Designing an antibody Fv against RelE toxin

The target is the RelE toxin of the RelEB toxin-antitoxin system from the Bacteroidota/Chlorobiota group: MENRVFRTSVFDKRYSRFLKKFPSLKNDLSELEVELTMNPTIGKSLGNGLYKIRLANKDKNKGKSAGYRVVTYLIDESNSLDVYLIIIYDKSEENSIKKPLLAKLVRDLFG

The starting Fv, with VH and VL each numbered sequentially, is: VH: EVQLVQSGAEVKKPGSSVKVSCKASGGTYRNYYISWVRQAPGQGLEWMGGIVSSYGKANYAQKFQGRVTITADESTSTAYMELSSLRSEDTAVYYCAREDPLTRDSPSVSWGQGTLVTVSS VL: NFMLTQPHSVSESPGKTVTISCTRSSGDIEDYLFYWYQQRPGSAPTTVIYRNDKRPSGVPDRFSGSIDSSSNSASLTISGLKTEDEADYYCQSIGNIFSPRVFGGGTKLTVL

Predicted complex (target, then binder):
Amino acid sequence: MENRVFRTSVFDKRYSRFLKKFPSLKNDLSELEVELTMNPTIGKSLGNGLYKIRLANKDKNKGKSAGYRVVTYLIDESNSLDVYLIIIYDKSEENSIKKPLLAKLVRDLFG
Amino acid sequence: EVQLVQSGAEVKKPGSSVKVSCKASGGTYRNYYISWVRQAPGQGLEWMGGIVSSYGKANYAQKFQGRVTITADESTSTAYMELSSLRSEDTAVYYCAREDPLTRDSPSVSWGQGTLVTVSS
Amino acid sequence: NFMLTQPHSVSESPGKTVTISCTRSSGDIEDYLFYWYQQRPGSAPTTVIYRNDKRPSGVPDRFSGSIDSSSNSASLTISGLKTEDEADYYCQSIGNIFSPRVFGGGTKLTVL
């Protein structure tokens, strides 16, 4: 059984906005998703199965703005580790995502 | 257990190319990473590049960019490394190494037996 | 572009403990995974530590790995040294799977 990566609706809504600004972000996210199937626990642990990952984009870096951040939620299945992409944010727009909101987003996925 | 068997030793002339194969058996994952690593006589290990088997895009060390091509064939569980424009300095043992995805009980990195490539005039 | 620095050689007596360092020249060490390989003369490398601190099946528990963020380094520790531990040891730093996977220069362990 293989590790799986899932996008959430909150993640996709924000990602679509950022993708319009920097279309090359599609490649960066695709590589992150492959990375997460190999290494589902990468990033800084926020506790409770949540991780924060830096997602750089070369074109955005040329504008000298901060990169993106992705928050993931890890579920330990019987034969795999499944990763949910909970939210993405532009570091220049938001310094962090508050933990109560992250907890709500996880509850909304799993009830 | 995953076992990696590499193609046999080769003797090559400067300016030619070599293609080394690495066949995996016993693995259960379709998505895994293959590195190619070489070791010149009396020297340390040098990473050349690698590929995620299902993704199909290789990444390369800058030193070898333009001379090395790494591919994977999922149907035969075989990865390949081709090094072109060979020089005497390319004389080395060439290894493949495979890392499976992290799971609860994931295996470690497995190494092939190595393939000696001798480049001589 | 970064380097992994290992001591060129270390030696210690049977039964004792040795620690081999691997210092990364740049980047936050917490963004990387570290692997350790043993290579005996004439043989292919074998993995003794993967993903910072995990042992493959068959590797004795006297082998351990650790990370120290303050020194930006990884360490391989071998306790209860045996003469068969005499080998070359390489660290490798792995970022994302599309980044270079650089090896340290290697450390020759002598068990006297």

All structures and binding effects described here are computed predictions, not measurements.

1. The first mutant combines VH V52L, VH L102I and VL I97W. In the parent sequence, VH Val52 rests on target Val34, and VL Ile97 lies along target Val34, Glu35 and Met38. VH Leu102 sits against target Pro40 and Leu81, its backbone hydrogen-bonded to Asn3 and Met38. With these edits, predicted affinity is roughly preserved, and the parent sequence stays. The backbone bonds survive, VH Leu52 meets target Met38 and VH Ile102 meets target Asn39, while VL Trp97 keeps only target Glu35. Gains and losses seem to cancel.

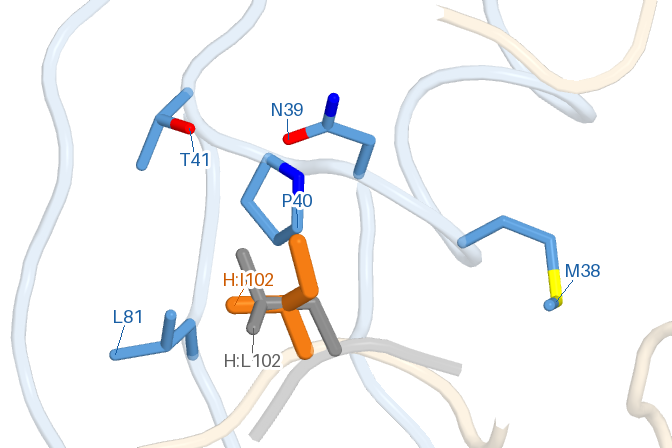
VH L102I near target Asn39, Pro40 and Leu81, with the old side chain gray, the new one orange and target residues blue. Only one of the repeated predictions is pictured each time, with dashes for its possible hydrogen bonds; some don't hold up in repeat predictions, and the text doesn't count them.

2. Next come VH R104N, VL R51L and VL N96L. VH Arg104 forms a salt bridge with target Asp76, VL Arg51 hydrogen-bonds to target Asn39 and the Met38 backbone, and VL Asn96 touches target Glu35. The model says these edits likely weaken binding greatly. No reliable complex emerges, plausibly because neither replacement matches an arginine's charge and reach.

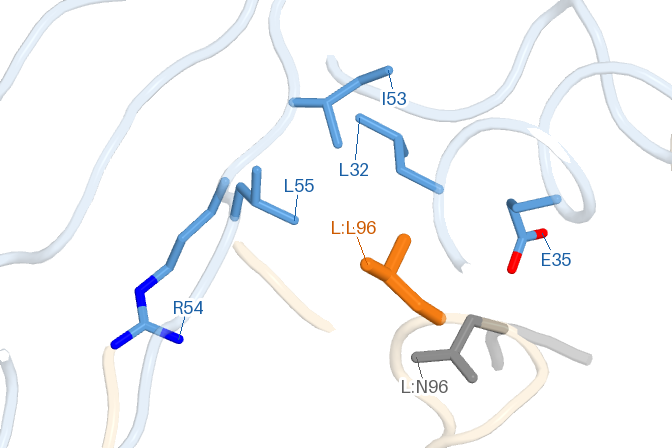
VL N96L near target Glu35, Ile53 and Arg54.

3. VH Y29F removes the hydroxyl from a CDR-H1 ring that leans on target Glu2. By prediction, this is probably a far worse binder. Its placement is uncertain. The lone edit suggests that the hydroxyl matters, but the parent's contacts do not explain why.

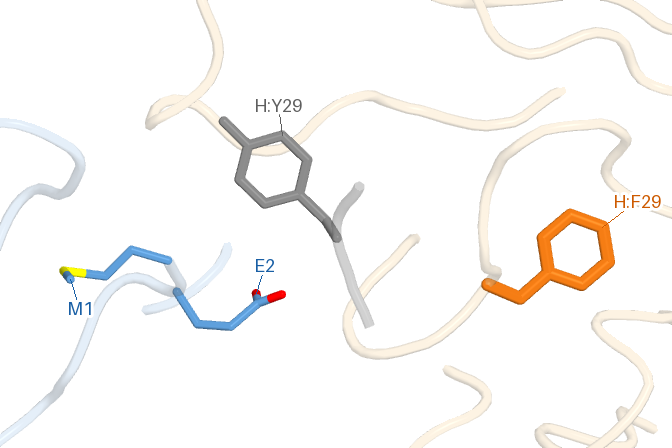
VH Y29F laid onto the parent pose, beside target Met1 and Glu2.

4. This mutant carries VH K57R, VH E99V and VL D31W. VH Lys57 pairs with target Glu31, VH Glu99 grazes target Met38 and Asn39, and VL Asp31 has no steady partner. Relative to the parent sequence, computed affinity decreases sharply. The model cannot settle on a binding mode, and no one edit can be singled out.

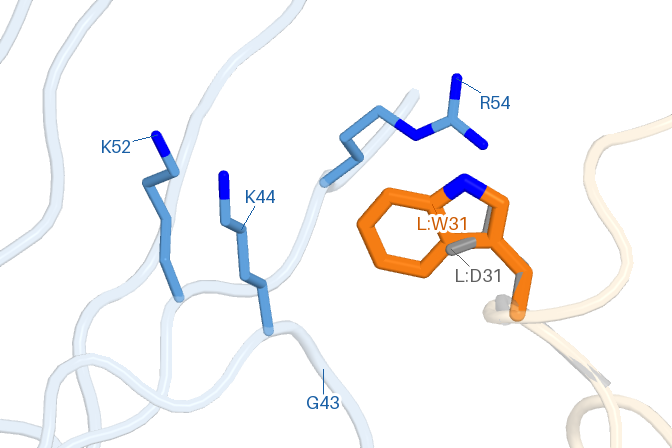
VL D31W laid onto the parent pose, near target Lys44, Lys52 and Arg54.

5. VL R51K, I97M and F98H alter the arginine bonded to target Met38 and Asn39, and the hydrophobic pair covering the target helix from Glu31 to Met38. With these changes, predicted affinity slips. VL Met97 touches target Glu31 and Glu35, and VL His98 hydrogen-bonds to target Glu31, but VL Lys51 finds no stable partner and VH Leu102 leaves target Pro40 and Leu81. The new contacts apparently do not repay the looser hold on that target loop.

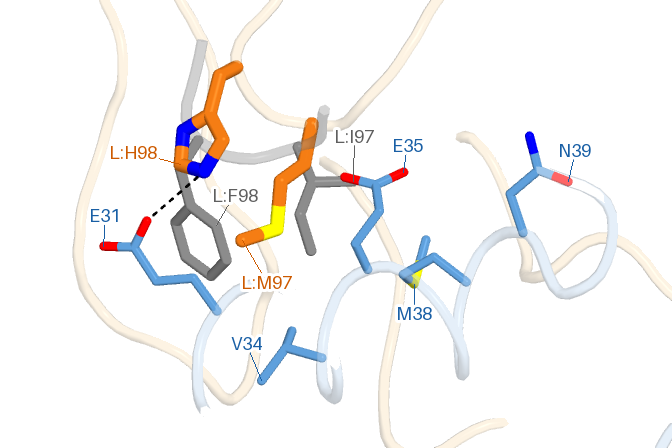
VL I97M and F98H against target Glu31, Val34, Glu35 and Met38.

6. VH R30K, VL I97L and VL F98Y are chemically conservative. VH Arg30 bonds through its backbone to target Glu2, while VL Ile97 and Phe98 meet around target Val34. According to the model, the edits likely diminish binding. There is no dependable structure to inspect, though side-chain shape may matter as well as chemical class.

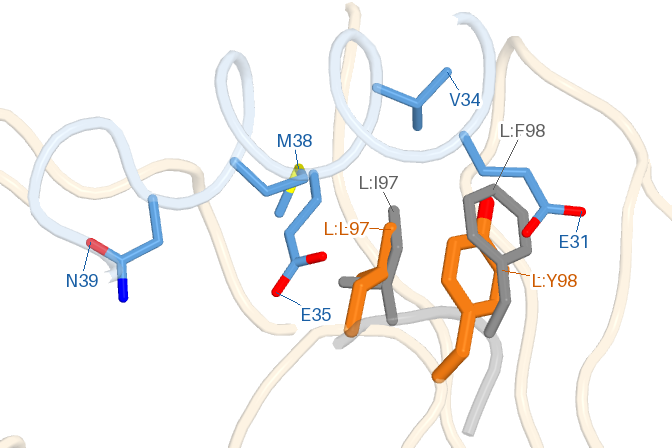
VL I97L and F98Y against target Glu31, Val34, Glu35 and Met38.

7. VL D31I replaces a CDR-L1 aspartate that makes no lasting contact with the target. The prediction is for a probably neutral change, and it is not kept. The isoleucine finds no partner either, so the position seems peripheral. Elsewhere, VH Arg30 and Asn31 gain contact with target Glu2, while VH Leu102 loses target Leu81.

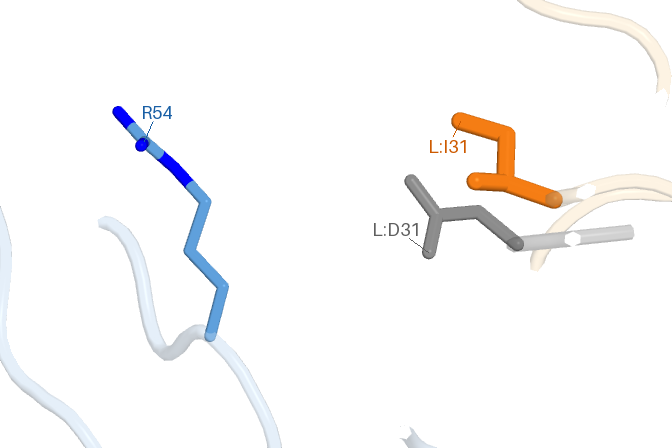
VL D31I near target Arg54.

8. VH R30N, VH Y33V and VL F98G all shorten side chains. The VH Arg30 backbone bonds to target Glu2, VH Tyr33 brushes target Met38, and VL Phe98 covers target Glu31 and Val34. Modelled affinity decreases against the parent sequence. The pose is unresolved, and removing aromatic surface beside the target helix is one possible cause.

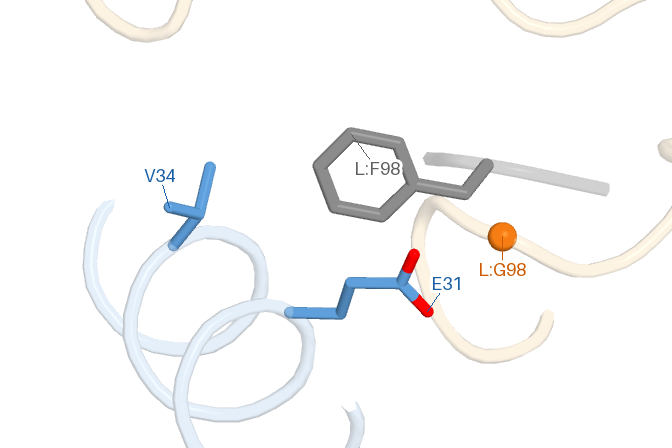
VL F98G beside target Glu31 and Val34.

9. Here the edits are VH N31D, VH E99D and VL D31S. VH Asn31 hydrogen-bonds to target Thr37, VH Glu99 only just reaches target Met38 and Asn39, and VL Asp31 is unengaged. In this mutant, predicted affinity drops steeply. No clear complex forms. A carboxylate at VH 31 might be repelled by target Glu2, although that edit is not tested alone.

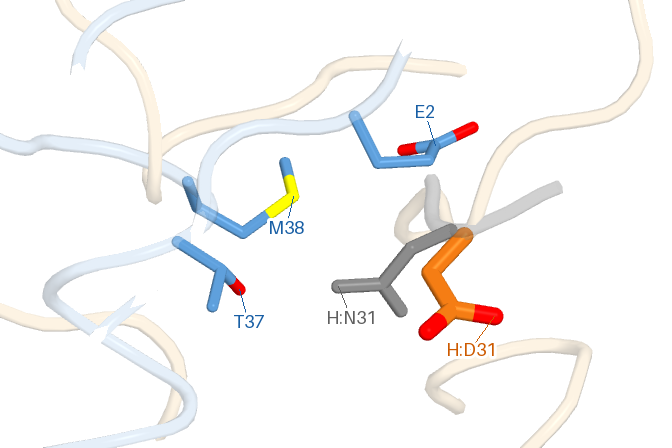
VH N31D laid onto the parent pose, near target Glu2, Thr37 and Met38.

10. VH V52T, VH R104Y and VL R51L replace, respectively, the valine on target Val34, the arginine paired with target Asp76 and the arginine bonded to target Met38 and Asn39. The model indicates that binding likely suffers badly. It offers no trustworthy pose. Mutant 2 loses the same arginines, which casts suspicion on their removal without separating their roles.

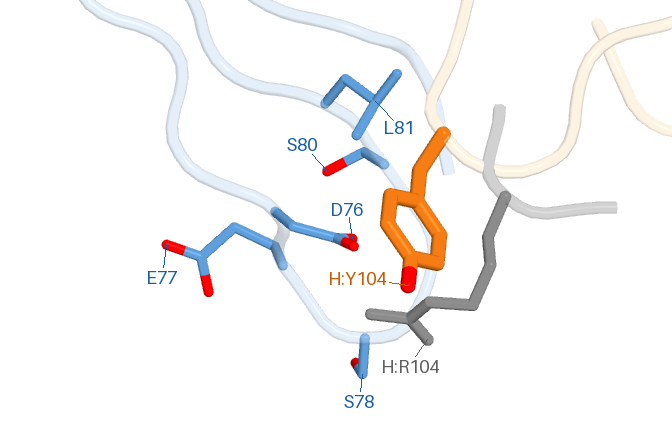
VH R104Y laid onto the parent pose, near target Asp76, Ser78 and Leu81.

11. VH E99R, L102I and R104K all fall in CDR-H3. The old glutamate skims target Met38 and Asn39, the leucine rests on target Pro40 and Leu81, and the arginine engages target Asp76 through Ser78. As computed, this is probably a much poorer binder. Its contacts cannot be assigned. Since mutant 1 tolerates VH L102I, the likelier causes are the charge reversal or lysine's more limited hydrogen bonding.

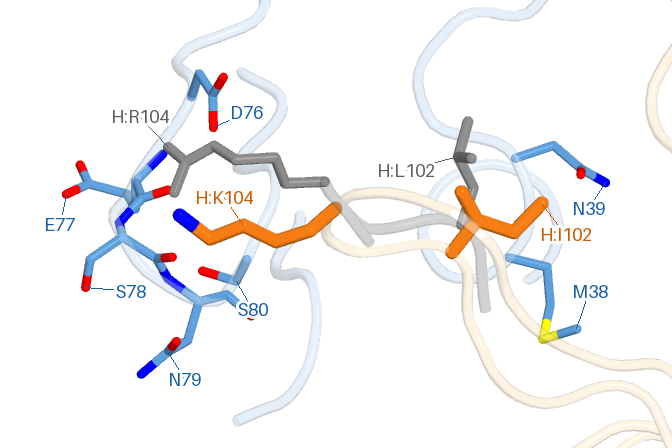
VH L102I and R104K laid onto the parent pose, near target Met38, Asn39, Asp76 and Ser78.

12. This mutant joins VH D100E, VH L102Y and VL I97K. VH Asp100 grazes target Met38, VH Leu102 sits on target Pro40 and Leu81, and VL Ile97 covers target Val34, Glu35 and Met38. Predicted affinity increases, and the mutant becomes the parent sequence. VH Tyr102 keeps the leucine's contacts and adds target Thr41, while VH Glu100 stays marginal. VL Lys97 turns to target Leu55, forming a salt bridge with Asp28 and a hydrogen bond to the Ala56 backbone. VL Asp28 also pairs with target Arg54, though VH Lys57 loses its bridge to target Glu31. The larger ring, the new charge pairs or both may account for the gain.

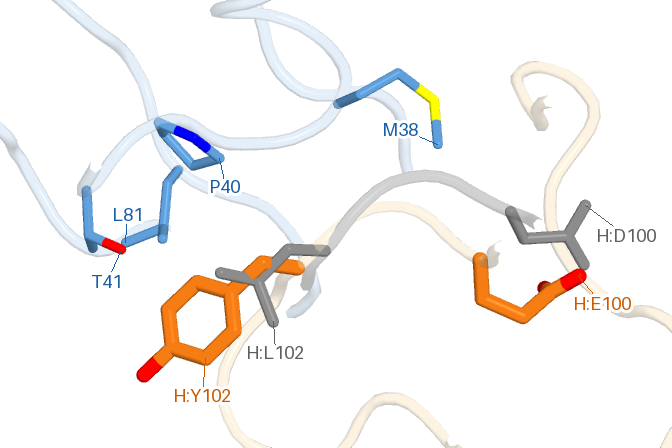
VH L102Y and D100E near target Met38, Pro40, Thr41 and Leu81.

13. Next are VH N31I, VH D105N and VL N96R. In the current parent, VH Asn31 hydrogen-bonds to target Glu2 and Thr37, VH Asp105 has no steady contact, and VL Asn96 touches target Ile53 and bonds to the Arg54 backbone. With these edits, modelled affinity climbs, and all are carried forward. VH Ile31 lies against target Thr37 and Met38, and VH Asn105 brushes target Ser78 and Asn79. VL Arg96 keeps the backbone bond, reaches target Ile42 and forms a salt bridge with target Glu35. Hydrophobic packing and a positive charge facing the acidic helix could both contribute.

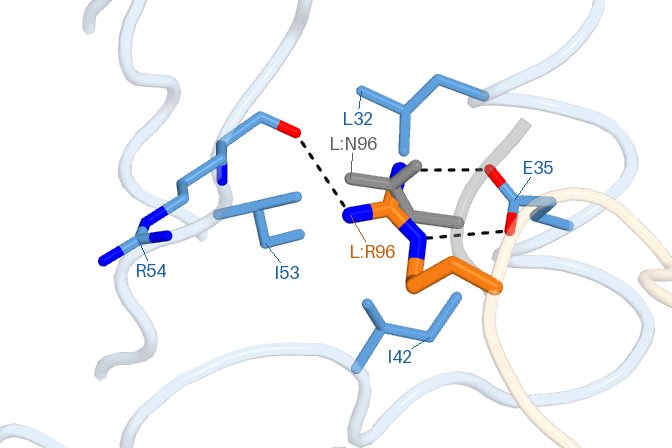
VL N96R among target Glu35, Ile42, Ile53 and Arg54.

14. VH Y29L, VH Y102N and VL R51T replace the ring on target Glu2, the ring on target Pro40 and Leu81, and the arginine now bonded to target Asn39 and Thr41. By the model's account, they likely reduce binding severely. The Fv has no well-defined position, perhaps because the smaller side chains give up packing and hydrogen bonds together.

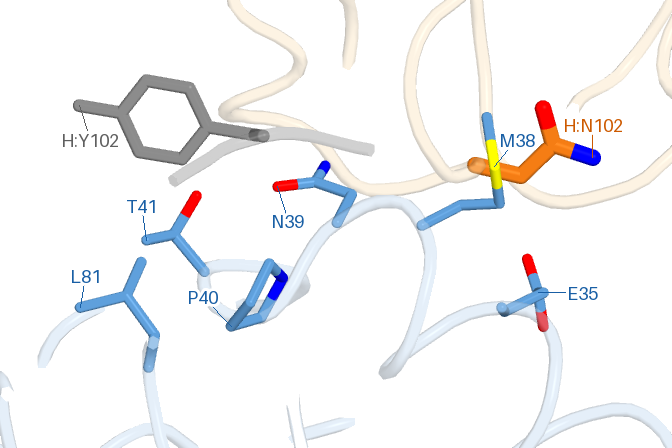
VH Y102N laid onto the parent pose, near target Met38, Pro40 and Leu81.

15. Here VH Y55P accompanies VL K97R and F98L. VH Tyr55 rests on target Val34, VL Lys97 now touches target Glu31 and bonds through its backbone to Glu35, and VL Phe98 spans target Val34, Glu35 and Met38. The calculation marks this as probably a far weaker binder. No convincing pose results. Both lost rings face the target helix, and proline may also distort CDR-H2.

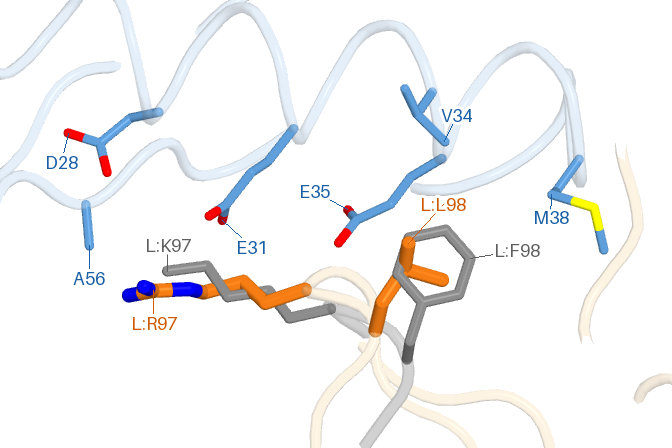
VL K97R and F98L near target Glu31, Val34, Glu35 and Met38.

16. VL K97I restores the starting residue in place of the lysine that leans on target Glu31 and makes a backbone bond to Glu35. Compared with the parent sequence, predicted affinity increases, and the edit is kept. VL Ile97 retains that bond and settles on target Glu35 and Met38. VH Tyr55 and Lys57 gain contact with target Glu31, while VL Phe98 loses its helix packing. Isoleucine seems to suit this surface better than lysine, so mutant 12 may have gained despite its lysine, though the background has since changed.

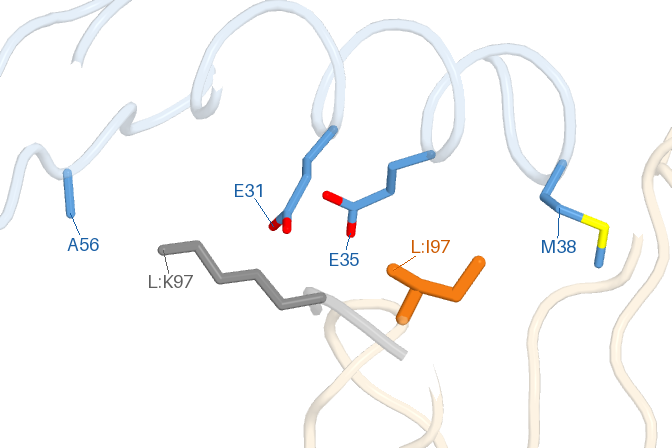
VL K97I near target Glu31, Glu35 and Met38.

Mutant 16 is the best design overall and is predicted to bind far better than the start, with a confidently modelled interface. It carries VH N31I, D100E, L102Y and D105N, together with VL N96R: VH: EVQLVQSGAEVKKPGSSVKVSCKASGGTYRIYYISWVRQAPGQGLEWMGGIVSSYGKANYAQKFQGRVTITADESTSTAYMELSSLRSEDTAVYYCAREEPYTRNSPSVSWGQGTLVTVSS VL: NFMLTQPHSVSESPGKTVTISCTRSSGDIEDYLFYWYQQRPGSAPTTVIYRNDKRPSGVPDRFSGSIDSSSNSASLTISGLKTEDEADYYCQSIGRIFSPRVFGGGTKLTVL

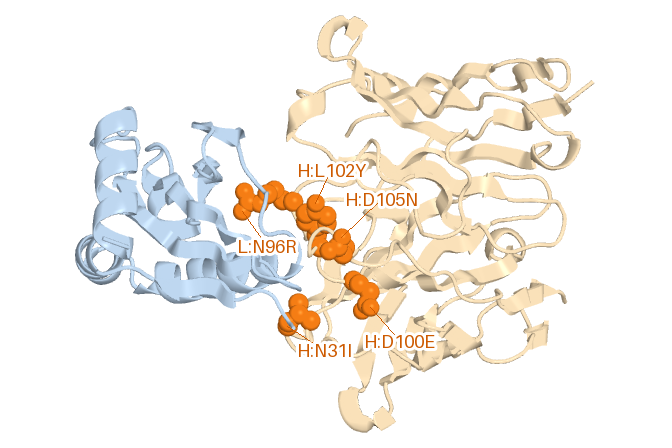
The whole final complex, with the target pale blue, the binder pale orange and side chains that differ from the start as orange spheres.

The predictions favor a binder that covers the target's hydrophobic surface and meets the surrounding acids with basic side chains. Target Met38 is central, covered by VH Ile31, VH Pro101 and VL Ile97, where isoleucine directly outperforms lysine. VH Tyr55 lies on target Val34 and hydrogen-bonds to Glu31. VH 102 anchors its backbone to target Asn3 and Met38, and appears best served by a large side chain such as tyrosine over Pro40 and Leu81.

Around that patch, the favored salt bridges join VH Arg30 to target Glu2, VH Lys57 to target Glu31, VH Arg104 to target Asp76 and VL Arg96 to target Glu35. VL Arg51 adds hydrogen bonds to target Asn39 and Thr41.

The predictions argue for keeping tyrosine at VH 29, where even phenylalanine is costly. They also disfavor replacing VH Arg104 or VL Arg51, even with lysine, putting an acid at VH 31, or stripping aromatics from beside the target helix, although these cautions rest on combined edits and are less certain.